# Substitutions in a minibinder against a class II aldolase/adducin family protein

A phenylalanine on a target helix, next to a glutamate, marks the binding site on this class II aldolase/adducin family protein from Bacillota. The structures are computed, and every change in binding is a prediction, with no measurement behind it.

Target sequence: MKKINTELAQQVVDYGKKMFRAGLVTGTGGNISVRVPGENAYLISPSGMPYEEVTVDDIVMIDFEGNQIGGKRRPSVEKNMHRLILKNRPEFNAVIHTHSTYASAYASLRRPLPVFLDVMSCVFGGPVPVAEYARIGSEELAVNVEKAMRGTNVVLIANHGSIGAADSLEFAYGNVELLEVCCKSYFAACAAGVPISVSDEDVRLTVEEQAKKYGQKGKD

Starting 68-residue binder: MDYEETKKKIKKIEKKIKKLLKELEKYDDDDDDPFDPDNPDHKKKKETLEAKIKVLIRQMAWYAYFMG

Computed backbone of the complex, before any changes:
Amino acid sequence: MKKINTELAQQVVDYGKKMFRAGLVTGTGGNISVRVPGENAYLISPSGMPYEEVTVDDIVMIDFEGNQIGGKRRPSVEKNMHRLILKNRPEFNAVIHTHSTYASAYASLRRPLPVFLDVMSCVFGGPVPVAEYARIGSEELAVNVEKAMRGTNVVLIANHGSIGAADSLEFAYGNVELLEVCCKSYFAACAAGVPISVSDEDVRLTVEEQAKKYGQKGKD
Amino acid sequence: MDYEETKKKIKKIEKKIKKLLKELEKYDDDDDDPFDPDNPDHKKKKETLEAKIKVLIRQMAWYAYFMG
């Protein structure tokens, strides 16, 4: 049994409470994970505990083979989504899964969220994909989510909810919060008409200009 | 959010990007360990660095969009 880093576990606890207080989940839904630096493992929120009652002693450590190697609680039922994302995307250190109202409603349409706001080009890199439906907690669901999320940092999960990922819990939270706002805005636009998507070319140009502005490699 | 606190966070991300860009240069073919595009270990390491840089660029874009 490995000892769990208390500071890292506290971040999971704190962001779980933040997510609950912001209304991105109800009850005990949703889950949060963070990569353990220097190990092939991650910390994840427990199954079935009210977020306001979770402490660092309730956080679970799982390796990338799916073995629980720390903590005494039962991990989130969706642990396998978090595992595959963190295992296959070394650029991510944090994954947040929500059942937020507008993202879940949009996910029930089983369609990508088109780029109808320029912020989606800048922060998500394009339209938000939707993972194919599979049963809650199944390995198939985890595979569908990991596959659908390739190339971006957010994904809708058919009839279920959403995920945001980043190199920190702060930005993973920002991603799921922004996705909720985007889905809410989409429904609001639909009440007035049919939203017009930003063209694929303009999405590409926006992403290229952003890469030039912040990611200079010296040739410019 | 506090303007000065945001500026500190932006500088931290810029510093991380700069560090990763320097690491990425090691795969450009110079003295010590030149990039071999046919070596799968080199290709995987380069792609990982590029993905990490992309994540940080999106986080910078988040600040630019919401913080002005």
């Amino acid at each position: 049994m490995k000892k769990i880093n208390t500071e890292l576990a506290q971040q999971v606890v704190d962001y779980g409470k933040k997510m609950f207080r912001a209304g991105l989940v109800t009850g005990t839904g949703g889950n949060i994970s963070v990569r353990v630096p220097g190990e092939n493992a991650y910390l994840i929120s427990p199954s079935g505990m009210p977020y306001e009652e979770v402490t660092v002693d309730d956080i679970v450590m799982i390796d990338f083979e799916g073995n629980q190697i720390g903590g005494k609680r039962r991990p989130s039922v969706e642990k396998n989504m978090h595992r595959l994302i963190l295992k296959n995307r070394p650029e991510f250190n944090a994954v947040i899964h929500t059942h937020s109202t507008y993202a879940s409603a949009y996910a029930s349409l089983r369609r990508p969220l088109p780029v109808f706001l320029d912020v989606m080009s800048c922060v998500f890199g394009g339209p938000v994909p939707v993972a194919e439906y599979a049963r809650i907690g199944s390995e198939e669901l985890a595979v569908n989510v990991e596959k659908a999320m390739r190339g971006t940092n957010v994904v809708l999960i058919a009839n279920h909810g959403s995920i945001g990922a980043a190199d920190s819990l702060e930005f993973a939270y920002g991603n799921v919060e922004l996705l909720e706002v985007c889905c809410k805005s989409y429904f609001a636009a639909c009440a007035a008409g049919v939203p017009i998507s930003v063209s694929d070319e303009d999405v590409r140009l926006t992403v290229e200009e952003q890469a030039k502005k912040y990611g200079q490699k010296g040739k410019d | 959010m506090d303007y000065e606190e945001t500026k500190k966070k932006i500088k931290k991300i810029e510093k991380k990007i700069k560090k990763l860009l320097k690491e990425l240069e090691k795969y450009d073919d110079d003295d010590d360990d030149p990039f071999d595009p046919d070596n799968p270990d080199h290709k995987k390491k380069k792609e990982t660095l590029e993905a990490k840089i992309k994540v940080l660029i999106r986080q910078m874009a988040w600040y630019a969009y919401f913080m002005g």

The binder's second helix supplies most contacts, meeting target Phe171, Val123, Tyr214 and the loop around Glu91. Its first helix forms salt bridges with target Glu170 and Asp167. Each design makes substitutions in the incumbent, the best binder so far, and is compared with it.

1. I13M/Q59G/M60N/Y65M is predicted to bind more weakly than the starting binder. Glycine at 59 loses glutamine's hydrogen bond to the target Asp167 backbone and only grazes Phe171. Binder Asn60 replaces nonpolar contact with target Tyr214 by a hydrogen bond, while both new methionines keep their predecessors' partners. Glycine, which also tends to destabilize helices, is a plausible cause.

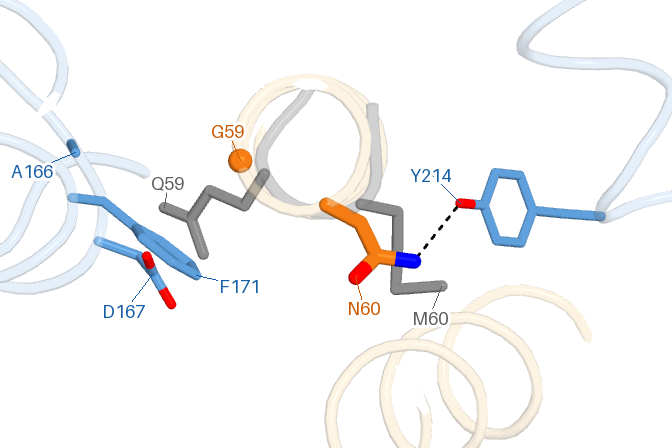
Q59G and M60N near target Asp167, Phe171 and Tyr214, with old side chains in gray, new ones in orange and target residues in blue. In every panel, a dashed line is a polar contact in that particular model; the text goes by what most predictions agree on, which may be fewer bonds.

2. L21Y/L56N/I57Y/Q59M is predicted to bind much more weakly. Binder Tyr21 loses leucine's contacts with target Gly215 and Lys217, and Asn56 stays clear of the target. Binder Tyr57 gains a hydrogen bond to the target Ala211 backbone but leaves Gln210. Methionine at 59 touches target Asp167 but lacks the amide that bonded to it.

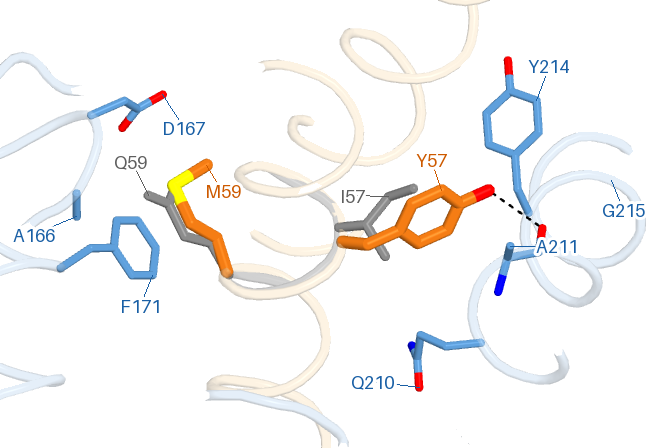
I57Y and Q59M near target Asp167, Phe171, Ala211 and Tyr214.

3. With I17F/V55S/M60Y/Y63M, predicted binding is weaker. Binder Phe17 and Tyr60 add contacts around target Tyr214 and Lys217, and Met63 stays against Phe171. However, serine at 55 loses valine's contacts with target Phe92 and Asp167, and binder Gln59 loses its hydrogen bond. The aromatic gains apparently do not compensate.

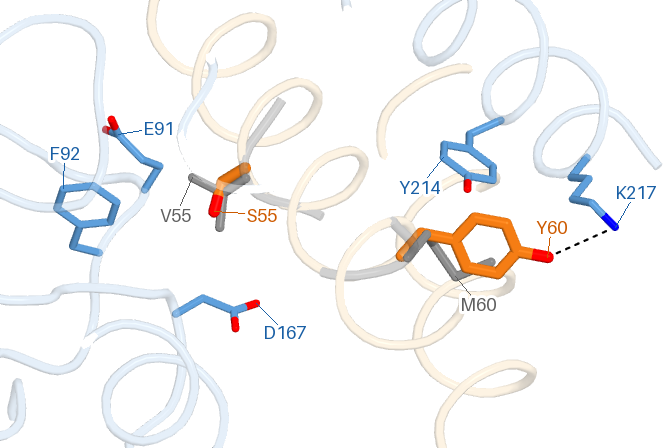
V55S and M60Y near target Glu91, Phe92, Tyr214 and Lys217.

4. L21T/R58N/Q59F/M60F is predicted to bind far more weakly. The shorter asparagine at 58 bonds to the target Val123 backbone, whereas arginine reached that of Gly151. Binder Phe59 keeps target Phe171 but cannot bond to Asp167, and Trp62 loses Phe171. Binder Thr21 makes only marginal contact, while Phe60 retains target Tyr214.

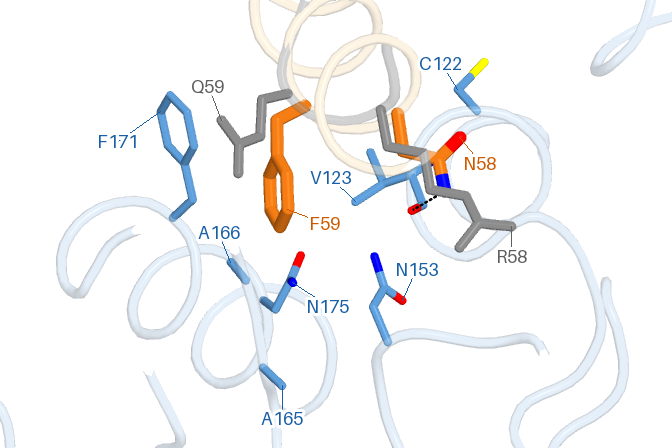
R58N and Q59F near target Val123 and Phe171.

5. The pair K52H/Q59M is predicted to bind more weakly. Histidine at 52 still lies against target Glu91, though with less positive charge than lysine. Methionine at 59 retains target Phe171 but loses the Asp167 backbone bond, suggesting that nonpolar contact is only part of glutamine's role.

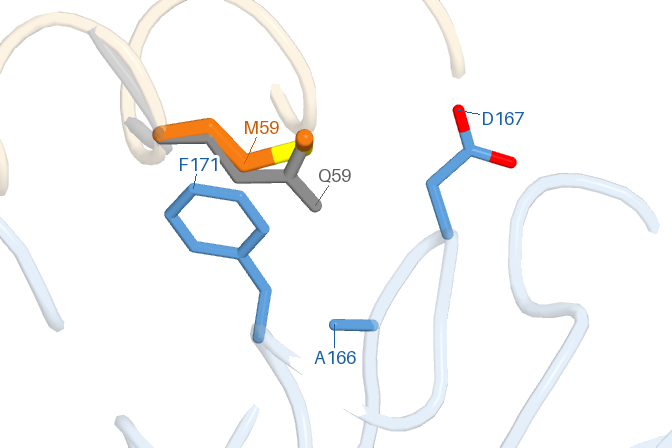
Q59M beside target Ala166, Asp167 and Phe171.

6. T48M/Q59Y also gives weaker predicted binding. Methionine at 48 meets target Pro90 as threonine did. Binder Tyr59 and Tyr63 hydrogen-bond to target Glu170, but the Asp167 bond disappears, as do contacts from binder Ile13 to Phe171 and Ile57 to Ala211. Bonds to Glu170 seem a poor exchange.

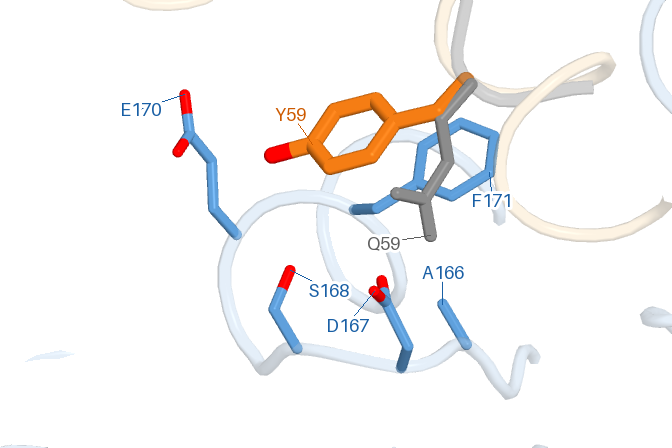
Q59Y beside target Asp167, Glu170 and Phe171.

7. K52D/R58Y/Q59K/F66L is predicted to bind much more weakly. Its placement on the target is too uncertain for new contacts to be read. The substitutions remove the side chains that bonded to target Gly151 and Asp167, and put an acid where lysine met Glu91; any of these could contribute.

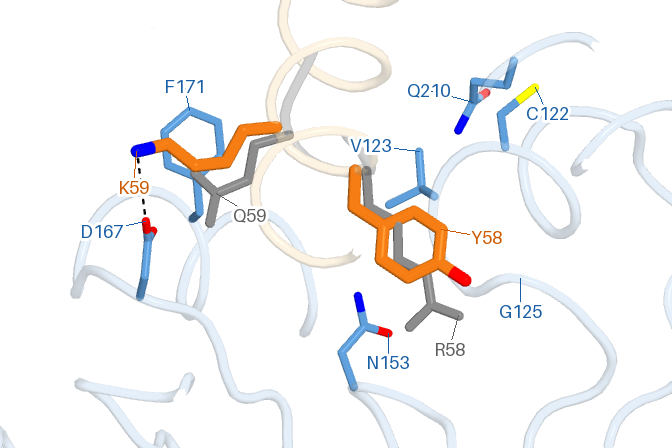
R58Y and Q59K, shown with target Val123, Asp167 and Phe171.

8. L21Q/Y63L is predicted to bind more tightly and becomes the incumbent. Where leucine rested against target Gly215 and Lys217, binder Gln21 hydrogen-bonds to the Gly215 backbone. Leucine at 63 keeps target Phe171 with a smaller side chain, and binder Trp62 gains a bond to the Gly174 backbone. An amide may suit the polar backbone around Gly215, but either substitution could be responsible.

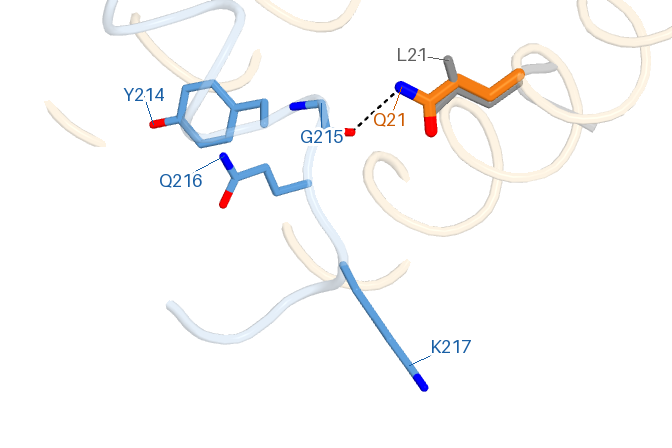
L21Q beside target Gly215 and Lys217.

9. Predicted binding is far weaker for A51Y/V55M/I57V/M60Y. The larger binder Tyr51 and Met55 find no new partners in the target's Glu91 loop. Valine at 57 loses target Tyr214, and tyrosine at 60 only brushes it. Hydrogen bonds to target Gly151, Gly174 and Gly215 vanish, although binder Arg58 finds the Phe124 backbone. The added bulk may shift the helix.

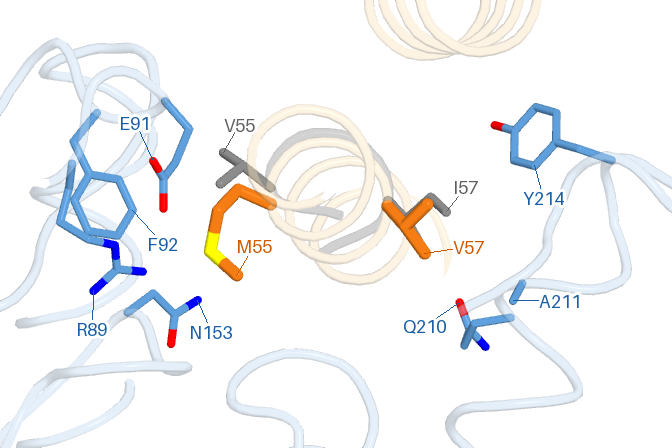
V55M and I57V near target Glu91, Phe92, Gln210 and Tyr214.

10. K16R/M60I/W62Y/Y65M is predicted to bind more tightly and is carried forward with L21Q/Y63L. Binder Arg16 preserves the salt bridge to target Asp167, and Ile60 the contact with Tyr214. Tyrosine at 62 covers target Val123, Phe171 and Gly174 without tryptophan's hydrogen bond. Flexible methionine at 65 reaches target Leu178 as well as Val119. Better nonpolar fit may explain the gain, though no substitution is isolated.

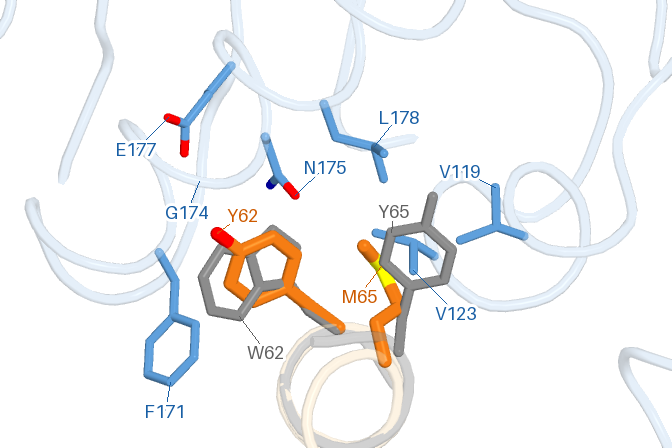
W62Y and Y65M near target Val119, Val123, Phe171, Gly174 and Leu178.

11. Q21L/L63Y is predicted to bind more weakly than this new incumbent. It reverses design 8: binder Leu21 touches target Gly215 and Lys217 without a hydrogen bond, and Tyr63 exchanges Phe171 contact for a bond to Glu170. Binder Gln59 also loses its backbone bond. The glutamine and leucine pair is thus favored in both backgrounds.

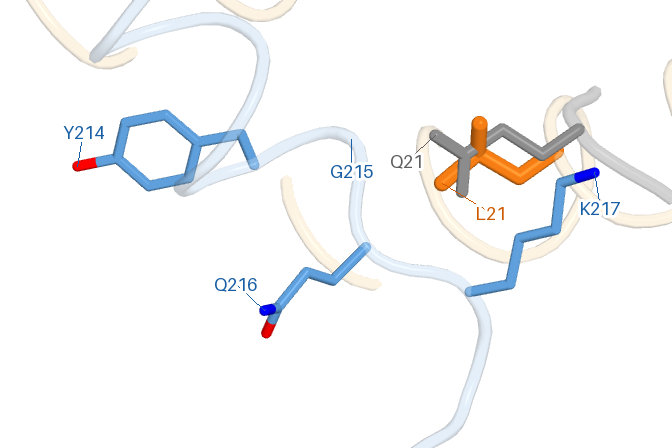
Q21L beside target Gly215 and Lys217.

12. Q21Y/Q59V/A61V/Y62T is predicted to bind much more weakly. Binder Tyr21 keeps the bond to target Gly215, but Val59 cannot hydrogen-bond to Asp167. Threonine at 62 loses target Phe171 and Gly174 and scarcely reaches Val123, probably leaving the ring's space unfilled. Valine at 61 extends beyond target Cys122 to Gln210 and Tyr214.

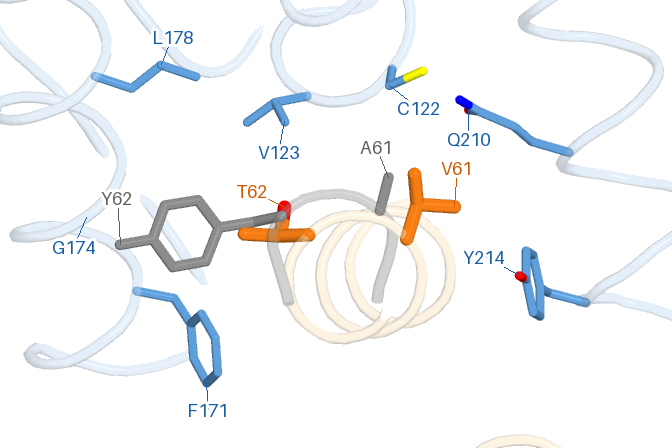
A61V and Y62T near target Cys122, Val123, Phe171 and Tyr214.

13. K52F/I57M/I60L/M65A weakens predicted binding. Binder Phe52 adds target Pro90 as Thr48 loses it, and Leu60 keeps Tyr214. Binder Met57 gains a backbone hydrogen bond to target Gln210 but leaves Tyr214. Alanine at 65 is too short to reach target Val119 or Leu178, so lost nonpolar contact is a likely cost.

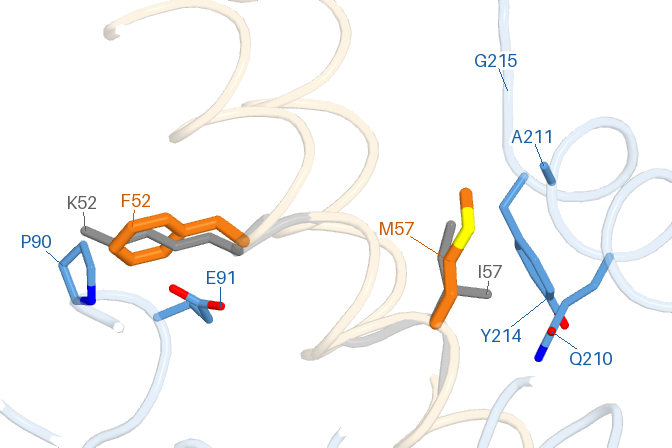
I57M and K52F near target Pro90, Glu91, Gln210 and Ala211.

14. T48D/K52F/A61V/Y62W is predicted to bind far more weakly. Binder Asp48 nearly loses target Pro90, and together with Phe52 it makes the surface facing acidic Glu91 more negative. Tryptophan at 62 misses target Val123. Binder Val61 again reaches target Gln210 and Tyr214, and may crowd a space that suits alanine.

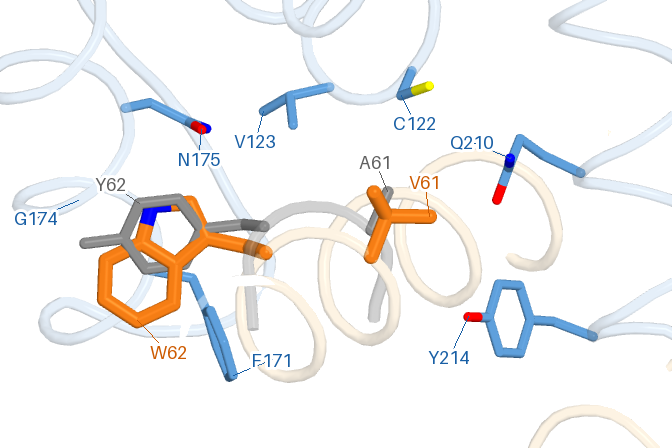
Y62W and A61V near target Cys122, Val123, Phe171 and Tyr214.

15. For A51M/L63F, predicted binding is again much weaker. Both residues keep their target partners, Glu91 and Phe171 respectively, but binder Gln59 loses its backbone bond and Met65 shifts from target Leu178 toward Asp118 and Cys122. Larger side chains may displace the helix, although the contacts do not fully explain so large a drop.

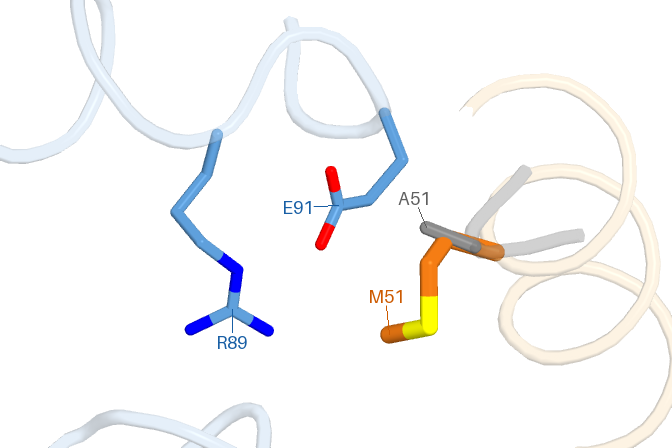
A51M beside target Arg89 and Glu91.

16. E25D/K43E leaves predicted binding about the same, and the incumbent stays. Neither binder position touches the target consistently before or after, which probably explains why even a charge reversal is tolerated.

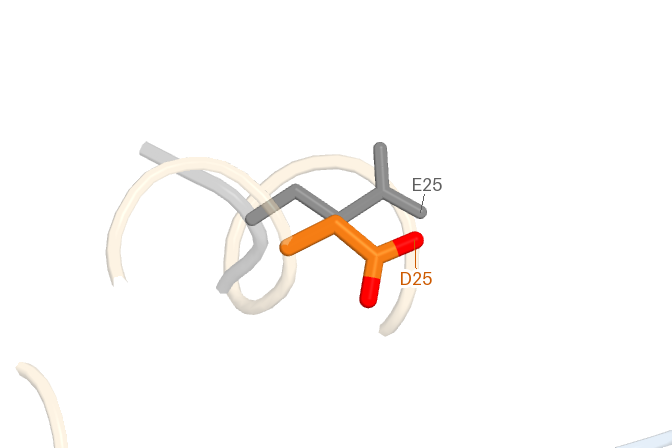
E25D, with no target residue near enough to be drawn.

17. I13L/E23K is predicted to bind about as tightly as the incumbent and is not adopted. Leucine at 13 makes less contact with target Phe171 than isoleucine did, and position 23 remains off the interface. Binder Ile13 therefore appears to be a minor contributor.

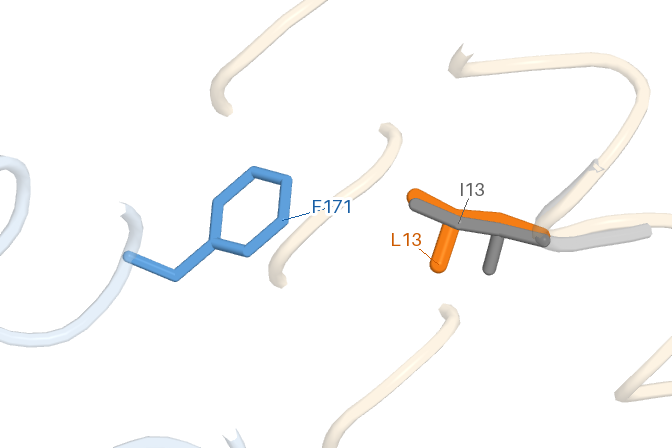
I13L beside target Phe171.

18. K12A/E25D makes no appreciable difference to predicted binding and is not kept. Both binder positions lack lasting target contact, and a new contact between binder Ile17 and target Tyr214 brings no evident benefit.

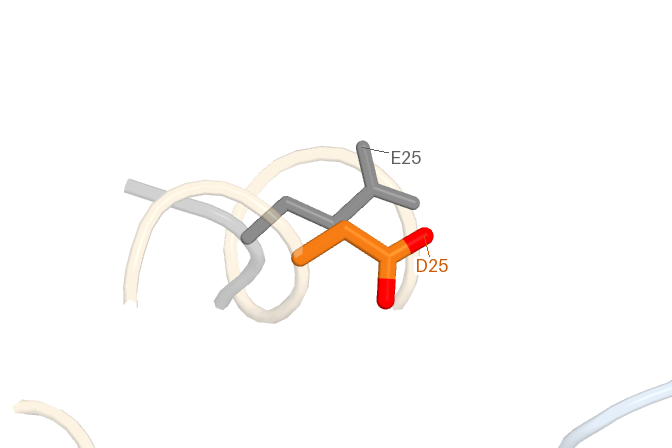
E25D, which has no target residue close enough to show.

The best binder is design 10, carrying K16R/L21Q/M60I/W62Y/L63 in place of Tyr63, and Y65M. It is predicted to bind more tightly than the starting binder, with a confidently modelled interface.

Final binder: MDYEETKKKIKKIEKRIKKLQKELEKYDDDDDDPFDPDNPDHKKKKETLEAKIKVLIRQIAYLAMFMG

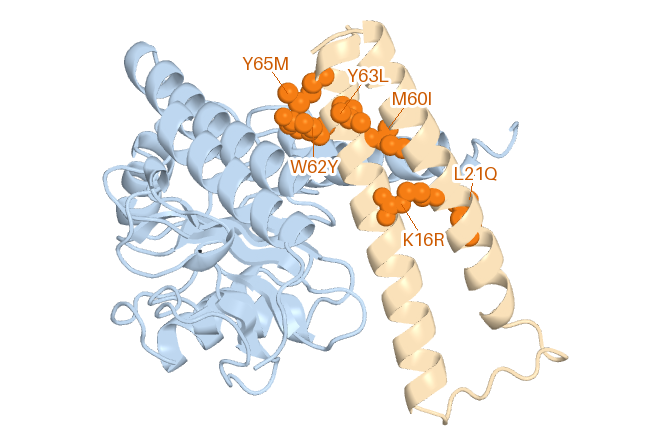
The final complex, with the target in pale blue, the binder in pale orange and side chains that differ from the start as orange spheres.

The predictions favor a binder whose second helix combines nonpolar contact with hydrogen bonds to the target backbone. Binder Gln59 lies against target Phe171 while bonding to Asp167, and Arg58 lies against Val123 while bonding to Gly151. Every design replacing either is predicted to bind more weakly, though always with other substitutions present.

Around them, the favored set is a ring at 62, preferably tyrosine, over target Val123, Phe171 and Gly174; leucine at 63 against Phe171; methionine at 65 against Val119 and Leu178; isoleucines at 57 and 60 against Tyr214; and valine at 55 against Phe92. On the first helix, the favored design has Gln21 bonding to target Gly215, with Lys9 and Arg16 pairing with Glu170 and Asp167.

The predictions disfavor designs that enlarge binder Ala51 or Ala61, put small residues at 55, 62 or 65, or place acids near target Glu91. Added contacts do not reliably help when the backbone hydrogen bonds are lost, and the substitutions tried away from the interface change little.